Biochemist: The target is a helix-turn-helix domain-containing protein from the Terrabacteria group, and the site is a mostly helical surface.

Target sequence: MKRPLPSRFLTPIDVADLLGVPVETVYQWRRKGTGPRGFRVGRHLRFDPEDVRAWVEALMEGAA

Starting nanobody: QWQLVESGGGLVQAGGSLRLSCTASGFIISNHITAWYRQTAGNEREWVAFIMKYDFTSYAKSVKGRFTISRDNAKNTVYLQMNSLKPEDTAVYYCATVSGDPDGPPSFHWGQGTPVTVSS

This is the structural model for those sequences.
Amino acid sequence: MKRPLPSRFLTPIDVADLLGVPVETVYQWRRKGTGPRGFRVGRHLRFDPEDVRAWVEALMEGAA
Amino acid sequence: QWQLVESGGGLVQAGGSLRLSCTASGFIISNHITAWYRQTAGNEREWVAFIMKYDFTSYAKSVKGRFTISRDNAKNTVYLQMNSLKPEDTAVYYCATVSGDPDGPPSFHWGQGTPVTVSS
Repeated sequence: MKRPLPSRFLTPIDVADLLGVPVETVYQWRRKGTGPRGFRVGRHLRFDPEDVRAWVEALMEGAA
Repeated sequence: QWQLVESGGGLVQAGGSLRLSCTASGFIISNHITAWYRQTAGNEREWVAFIMKYDFTSYAKSVKGRFTISRDNAKNTVYLQMNSLKPEDTAVYYCATVSGDPDGPPSFHWGQGTPVTVSS
């Protein structure tokens, strides 16, 4: 069953699903400072979809 | 083993249209980010567009409004519809798919390219 994307902010699991990577990869990128920008709401890590898009755009431009 | 094969390139007059196809084998293309790039002789590859899961898309400024990226999951294929073509769009077009590695940077898998020539 496919889960719909949240309308505002994404969890690490949502980001992993969107990018087609294991969630462990998202956490590893976070620890290394190499992944999409995230922020905390209390203890919970969240991502703005536009920050994820911007990170992907930078990744694509860097691969050129 | 992952393979990407581009097709649909050719010669077209300025103002015309072409649709490029990128067909994957060895993996399910919709589970990954897929992008189009293009390259002219003597220059670096230029990113054109990408599509993510759930049809999240983005476009380079130079093609926005003229090019549309899309996906047909049943055919395991990503398309680039190119309208209002200009001579500046002349290039070899490549598709690429991104895979993740928890221990390193994302890896890119490239197709062989399909040439597009836009005559004035």

Structural biologist: All structures and outcomes here are computed predictions, not measurements. Numbering runs sequentially along each chain, without an antibody scheme. Substituted residues are the binder's, and their contact partners are the target's. Each variant is compared with the template, the best design so far.

Biochemist: What does S58G+P105D do?

Structural biologist: In CDR2, Ser58 hydrogen-bonds to target Glu57; in CDR3, Pro105 has no lasting partner. Predicted binding is improved, making this the template. Neither new residue makes much contact, so the benefit may be indirect: binder Phe56 now reaches Val52, and binder Asp101 bonds to Trp29.

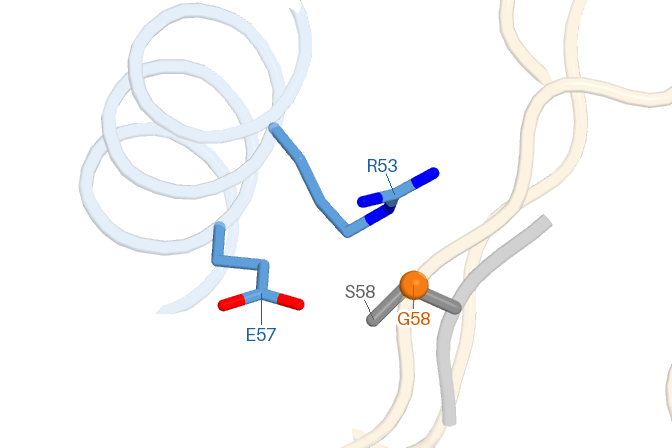
S58G near Arg53 and Glu57, with the old side chain gray, the new orange and target residues blue. Here and below, any dashes link polar atoms that lie close in one sampled model; the description keeps to bonds found in a majority of the models.

Biochemist: And I33L+G58L?

Structural biologist: Ile33 in CDR1 rests against Leu19 and Met60; Gly58 grazes Arg53 and Glu57. The variant scores far below the template, with no reliable binding geometry to explain why.

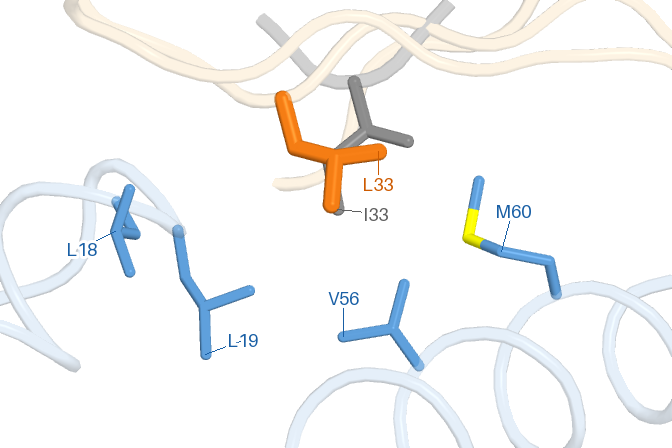
I33L beside target Leu19 and Met60.

Biochemist: What about Y54H+Y59K+D101E+D103M?

Structural biologist: Tyr54 bonds to Arg3 and Asp17, Tyr59 brushes Glu57, Asp101 bonds to Trp29, and Asp103 engages Lys32 and Thr34. Predicted binding is essentially unchanged. His54 still bonds to Asp17, Glu101 bonds to Thr25, and Met103 covers Trp29 and Trp55, perhaps offsetting lost salt bridges.

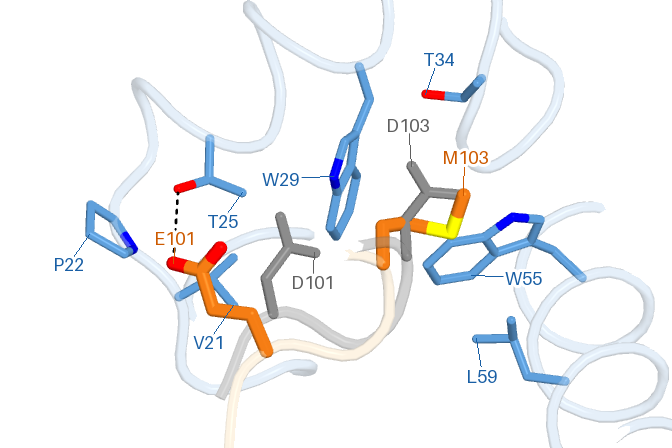
D101E+D103M near target Thr25, Trp29 and Trp55.

Biochemist: How does M52I+D103G fare?

Structural biologist: Met52 in CDR2 touches Leu18, Leu19 and Val56; Asp103 pairs with Lys32. This outperforms the template in silico and replaces it. Ile52 retains Leu18 and Val56, while Gly103's backbone bonds to Thr34. More compact residues may let the loops settle better.

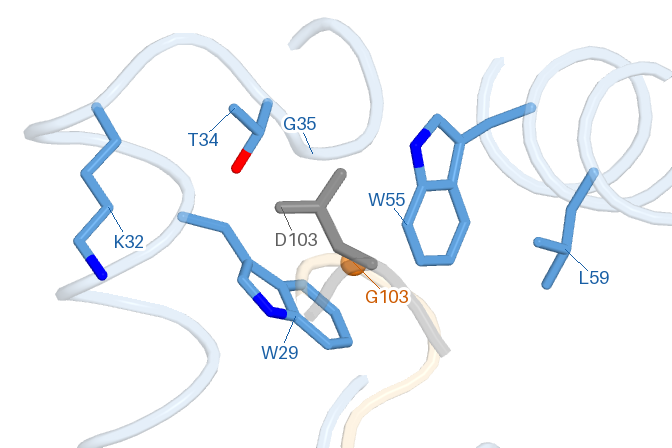
D103G near target Lys32 and Thr34.

Biochemist: And I52A+G58S+G100F+G103D?

Structural biologist: Ile52 contacts Leu18 and Val56, Gly58 skims Glu57, Gly100 lacks a steady partner, and Gly103 bonds to Thr34. The set is predicted to stabilize the complex and becomes the template. Phe100 nestles among Val21, Trp29, Trp55 and Leu59, Ser58 regains its Glu57 bond, and Asp103's backbone bonds to Lys32. Ala52 hardly reaches Leu18, but neighboring Lys53 gains a backbone bond there. Covering hydrophobic surface with Phe100 plausibly helps, though no substitution is isolated.

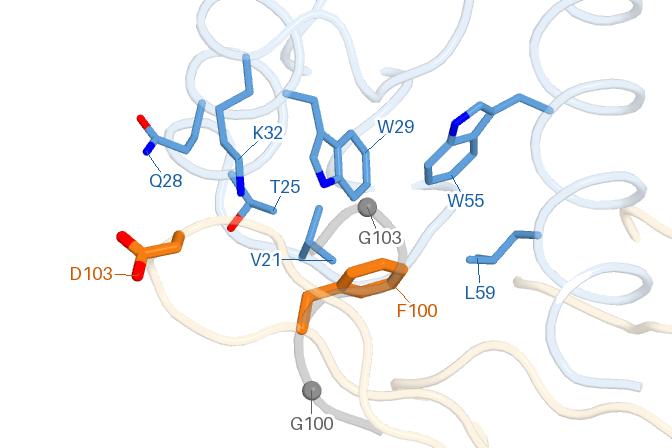
G100F+G103D near target Trp29, Lys32 and Trp55.

Biochemist: What happens with Y54R+F56D?

Structural biologist: Tyr54 bonds to Asp17, and Phe56 lies against Leu18, Val52 and Arg53. Predicted binding is reduced. Arg54 forms a salt bridge with Asp17, but binder Lys53 loses its own. Asp56 keeps only Leu18, probably a poor nonpolar partner for a carboxylate.

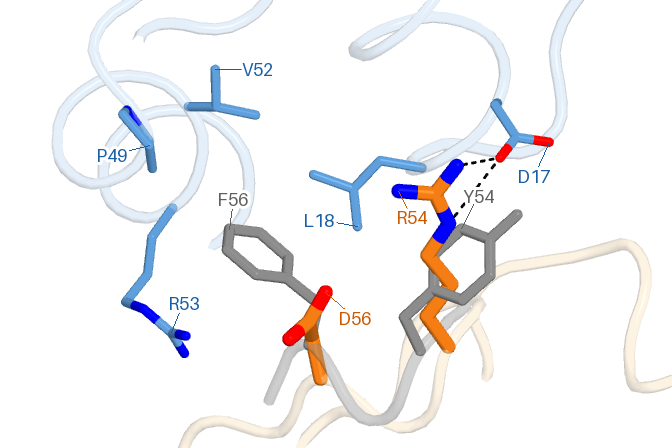
Y54R+F56D near target Asp17, Leu18 and Val52.

Biochemist: And F56E+S58D?

Structural biologist: Both original residues touch Arg53, and Ser58 bonds to Glu57. The pair is predicted to be strongly deleterious. Glu56 pairs with Arg53 but gives up the ring's packing, and Asp58 likely repels Glu57.

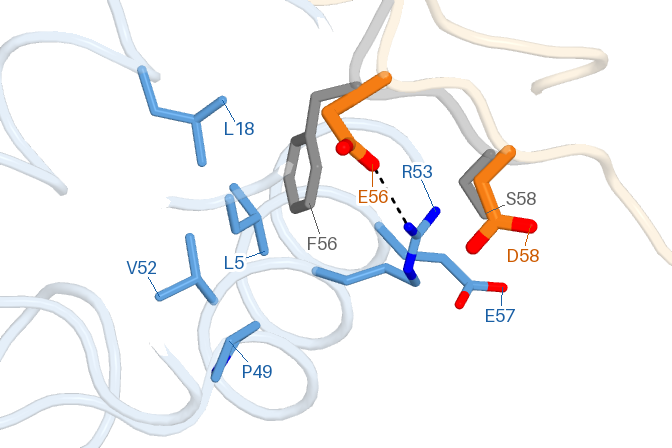
F56E+S58D near target Arg53 and Glu57.

Biochemist: What of Y54I+F56W+S58A+F108Y?

Structural biologist: Tyr54 and Ser58 bond to Asp17 and Glu57 respectively, Phe56 covers Leu18, and CDR3's Phe108 spans Leu59, Met60 and Ala63. This underperforms badly in silico. Trp56 adds Val56 and Tyr108 bonds to Leu59's backbone, but the Ile54 and Ala58 side chains cannot hydrogen-bond, which may outweigh those gains.

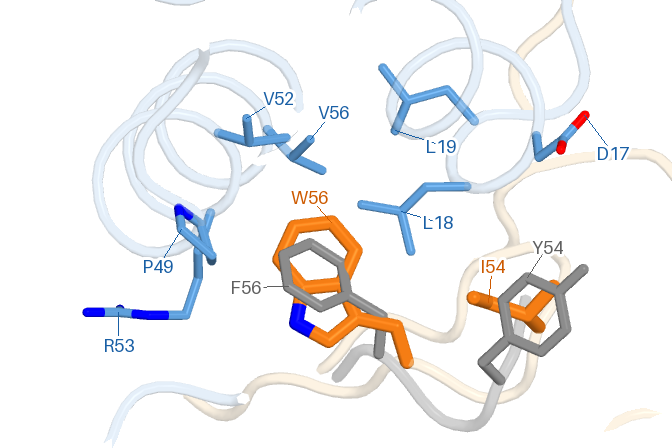
Y54I+F56W near target Asp17, Leu18 and Val56.

Biochemist: And P102S+D103G?

Structural biologist: Pro102 grazes Gln28, and Asp103's backbone bonds to Lys32. The change is predicted to be neutral, so the template stays. Both contacts persist, suggesting that neither side chain matters much.

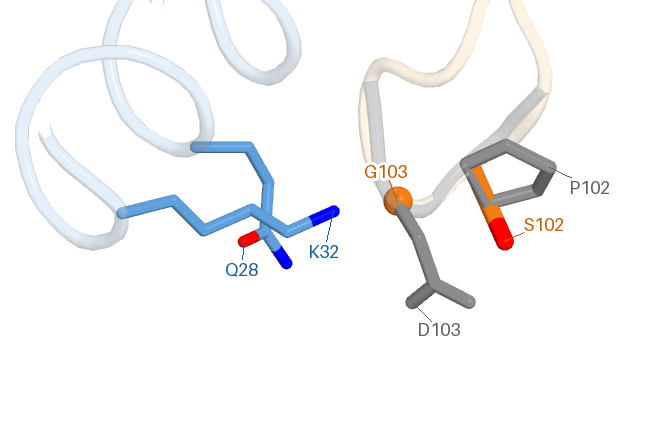
P102S+D103G near target Gln28 and Lys32.

Biochemist: What does F50D+A52L do?

Structural biologist: Phe50 in CDR2 sits on Val56, Glu57 and Met60; Ala52 brushes Leu18. Predicted binding is sharply reduced. Leu52 presses on Leu18, but Asp50 makes little contact, and framework Trp47 loses Glu57 and Met60. A charge probably suits this largely hydrophobic patch poorly.

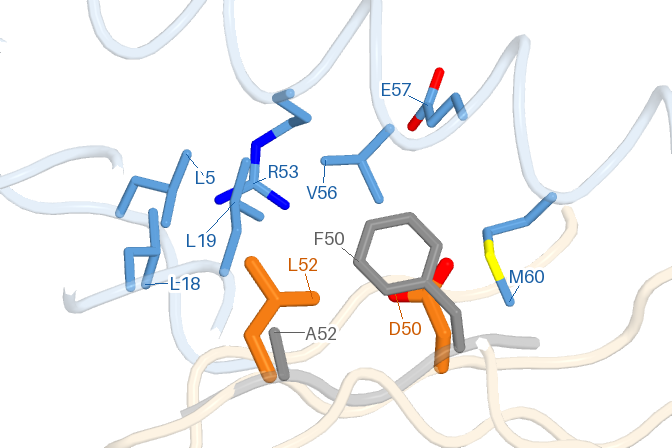
F50D+A52L near target Leu18, Val56 and Met60.

Biochemist: And F50D+F56D?

Structural biologist: Together these rings cover Leu18, Val52, Val56 and Met60. The variant scores far below the template. Asp50 merely skims Met60, and Asp56's salt bridge to Arg53 apparently cannot replace the lost packing.

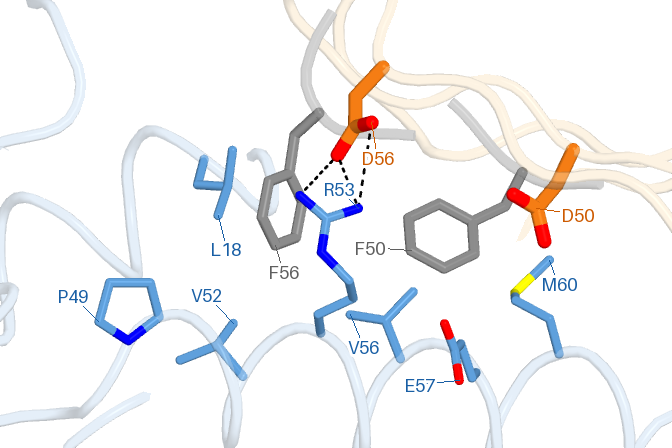
F50D+F56D near target Arg53, Val56 and Met60.

Biochemist: How about F50N+K53R+F56D+P106Y?

Structural biologist: Besides those two rings, this replaces Lys53, which holds Asp17 and Leu18, and Pro106, which touches Leu59. It is predicted to destabilize the complex greatly. Binder Arg53 keeps Asp17, Tyr106 keeps Leu59, and Asp56 pairs with target Arg53, but Asn50 retains only Met60. Lost aromatic packing is again the likely cost.

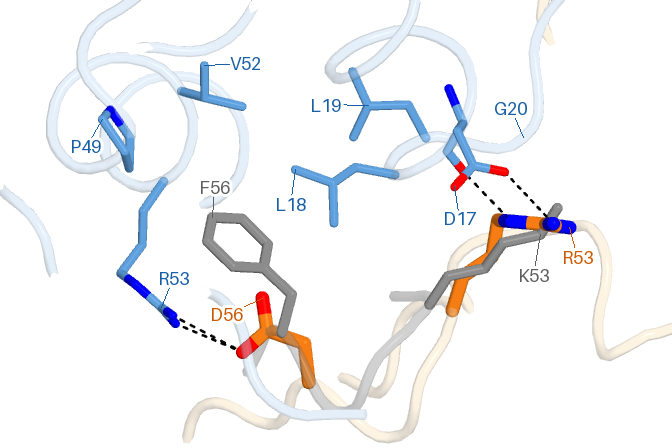
K53R+F56D near target Asp17, Leu18 and Arg53.

Biochemist: And F50M+P102Q?

Structural biologist: Phe50 spans Val56, Glu57 and Met60, while Pro102 hardly meets Gln28. This underperforms in silico. Gln102 stays peripheral and Met50 loses Glu57, suggesting that a flexible chain fills this space less well than a ring.

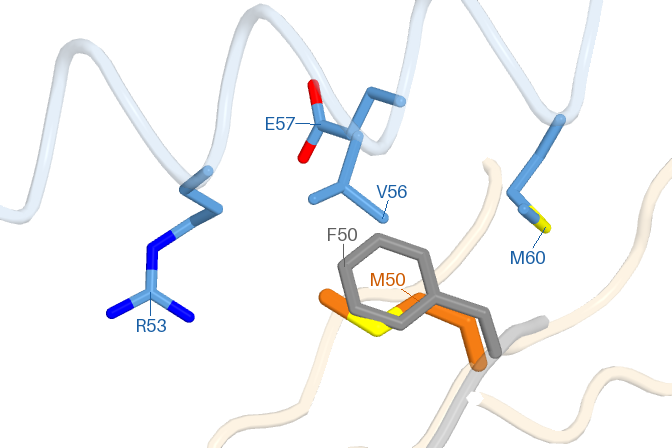
F50M near target Val56, Glu57 and Met60.

Biochemist: What comes of S58R+P106Y?

Structural biologist: Ser58 bonds to Glu57, and Pro106 leans on Leu59. The variant scores below the template. Arg58 forms salt bridges with target Glu50 and Glu57, and Tyr106 keeps Leu59, so the contacts do not explain the drop.

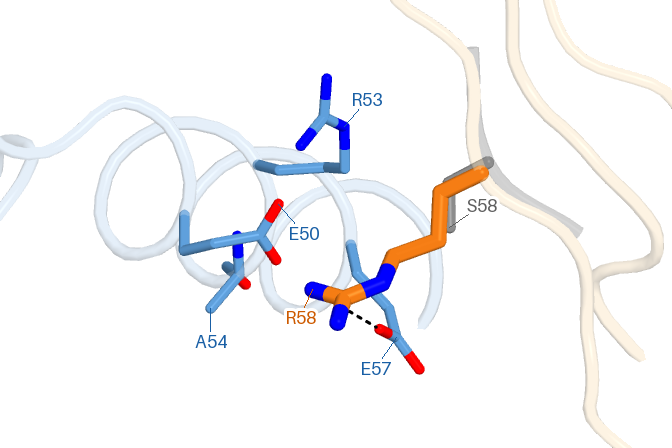
S58R near target Glu50 and Glu57.

Biochemist: And I33Y+F50W+F56W+P106V?

Structural biologist: Ile33 and Phe50 share Val56 and Met60, Phe56 meets Val52, and Pro106 meets Leu59. Predicted binding is greatly reduced. Tyr33, Trp50 and Val106 keep those partners, but the binder shifts and Trp56 loses Val52 and Arg53. The larger rings may crowd the interface.

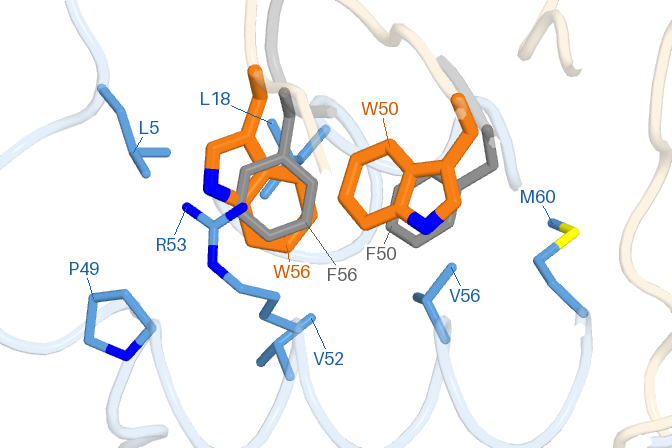
F50W+F56W near target Leu18, Val52 and Met60.

Biochemist: What about F50E+F108V?

Structural biologist: Both phenylalanines contact Met60, and Phe108 also covers Leu59. The pair is predicted to be highly deleterious. Glu50 leaves Met60 and lies near Glu57, while Val108 loses Leu59, so repulsion probably compounds poorer packing.

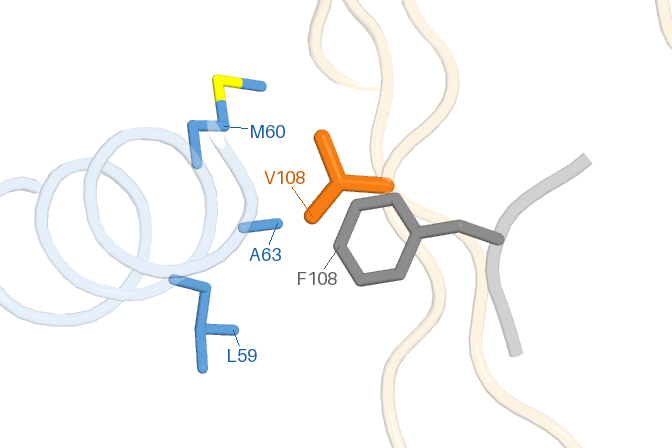
F108V near target Leu59, Met60 and Ala63.

Biochemist: And Y54I+T57S+G104D+D105N?

Structural biologist: Tyr54 bonds to Asp17, the Thr57 and Gly104 backbones bond to Arg53 and Trp29 respectively, and Asp105 now pairs with Lys32. Predicted binding is reduced. Ser57 preserves its bond, but Ile54 only packs, and Asp104 and Asn105 lack steady partners. The missing polar links are a plausible cause.

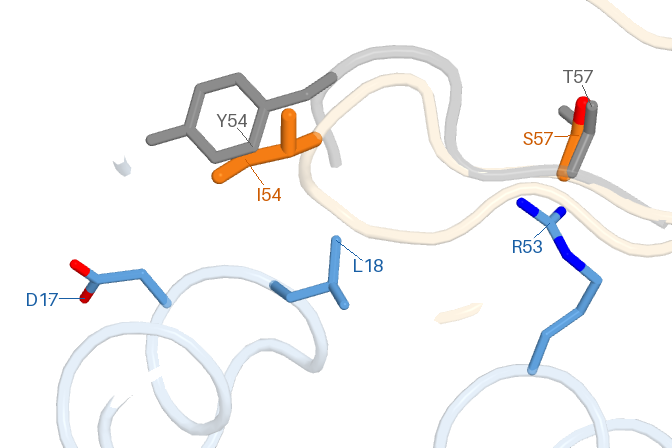
Y54I+T57S near target Asp17 and Arg53.

Biochemist: How does A35K+F56P fare?

Structural biologist: Ala35 in CDR1 grazes Met60; Phe56 covers Leu18, Val52 and Arg53. This scores far below the template. No dependable placement emerges, so contacts offer no explanation.

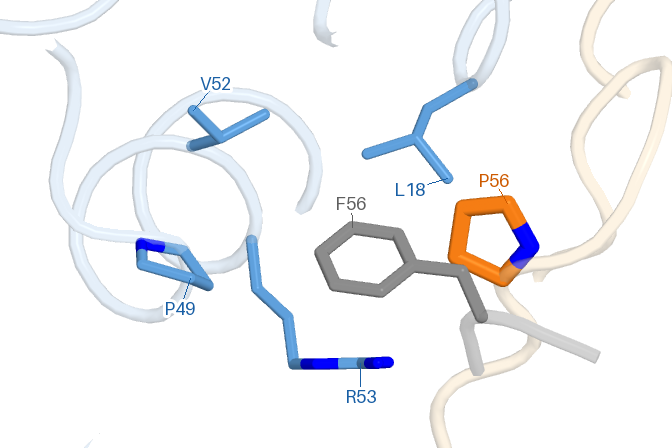
F56P near target Leu18, Val52 and Arg53.

Biochemist: And A52F+P106L?

Structural biologist: Ala52 brushes Leu18, and Pro106 touches Leu59. The pair is predicted to destabilize the complex severely. Phe52 reaches Leu19 and Val56 and Leu106 adds Met60, but binder Ile33 loses Val56 and Met60. Binder Lys53 also loses its backbone bond to Leu18, as it does alongside Leu52, so bulk here may displace neighbors.

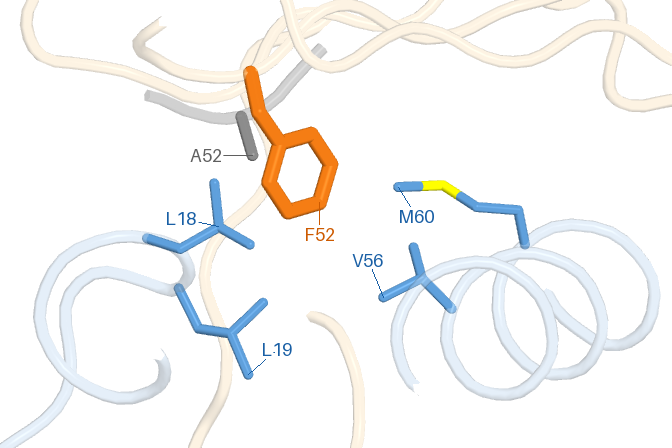
A52F near target Leu18, Leu19 and Val56.

Biochemist: Which design ranks highest overall?

Structural biologist: The template produced by I52A+G58S+G100F+G103D, which scores far above the start. With positions 58 and 103 restored, its net substitutions are M52A+G100F+P105D.

Its sequence: QWQLVESGGGLVQAGGSLRLSCTASGFIISNHITAWYRQTAGNEREWVAFIAKYDFTSYAKSVKGRFTISRDNAKNTVYLQMNSLKPEDTAVYYCATVSFDPDGDPSFHWGQGTPVTVSS

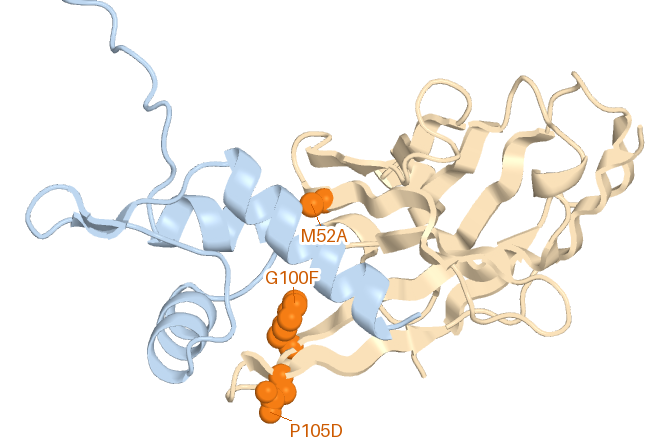
The final complex, target pale blue and binder pale orange, with side chains differing from the start as orange spheres.

Biochemist: What does this target want from a binder?

Structural biologist: The predictions favor a hydrophobic center edged with polar bonds, though grouped substitutions leave individual contributions uncertain. Binder Ile33, Tyr37, Trp47, Phe50 and Phe108 surround target Met60, Phe56 covers Leu18 and Val52, and Phe100 meets Trp29 and Trp55. Around them, Lys53 and Tyr54 engage Asp17, Ser58 bonds to Glu57, and acidic Asp105 complements Lys32. Positions 102 and 103 appear tolerant. The predictions favor keeping 52 and 58 small, and avoiding acidic residues at 50, 56 and 58 or the enlargement of several central side chains together.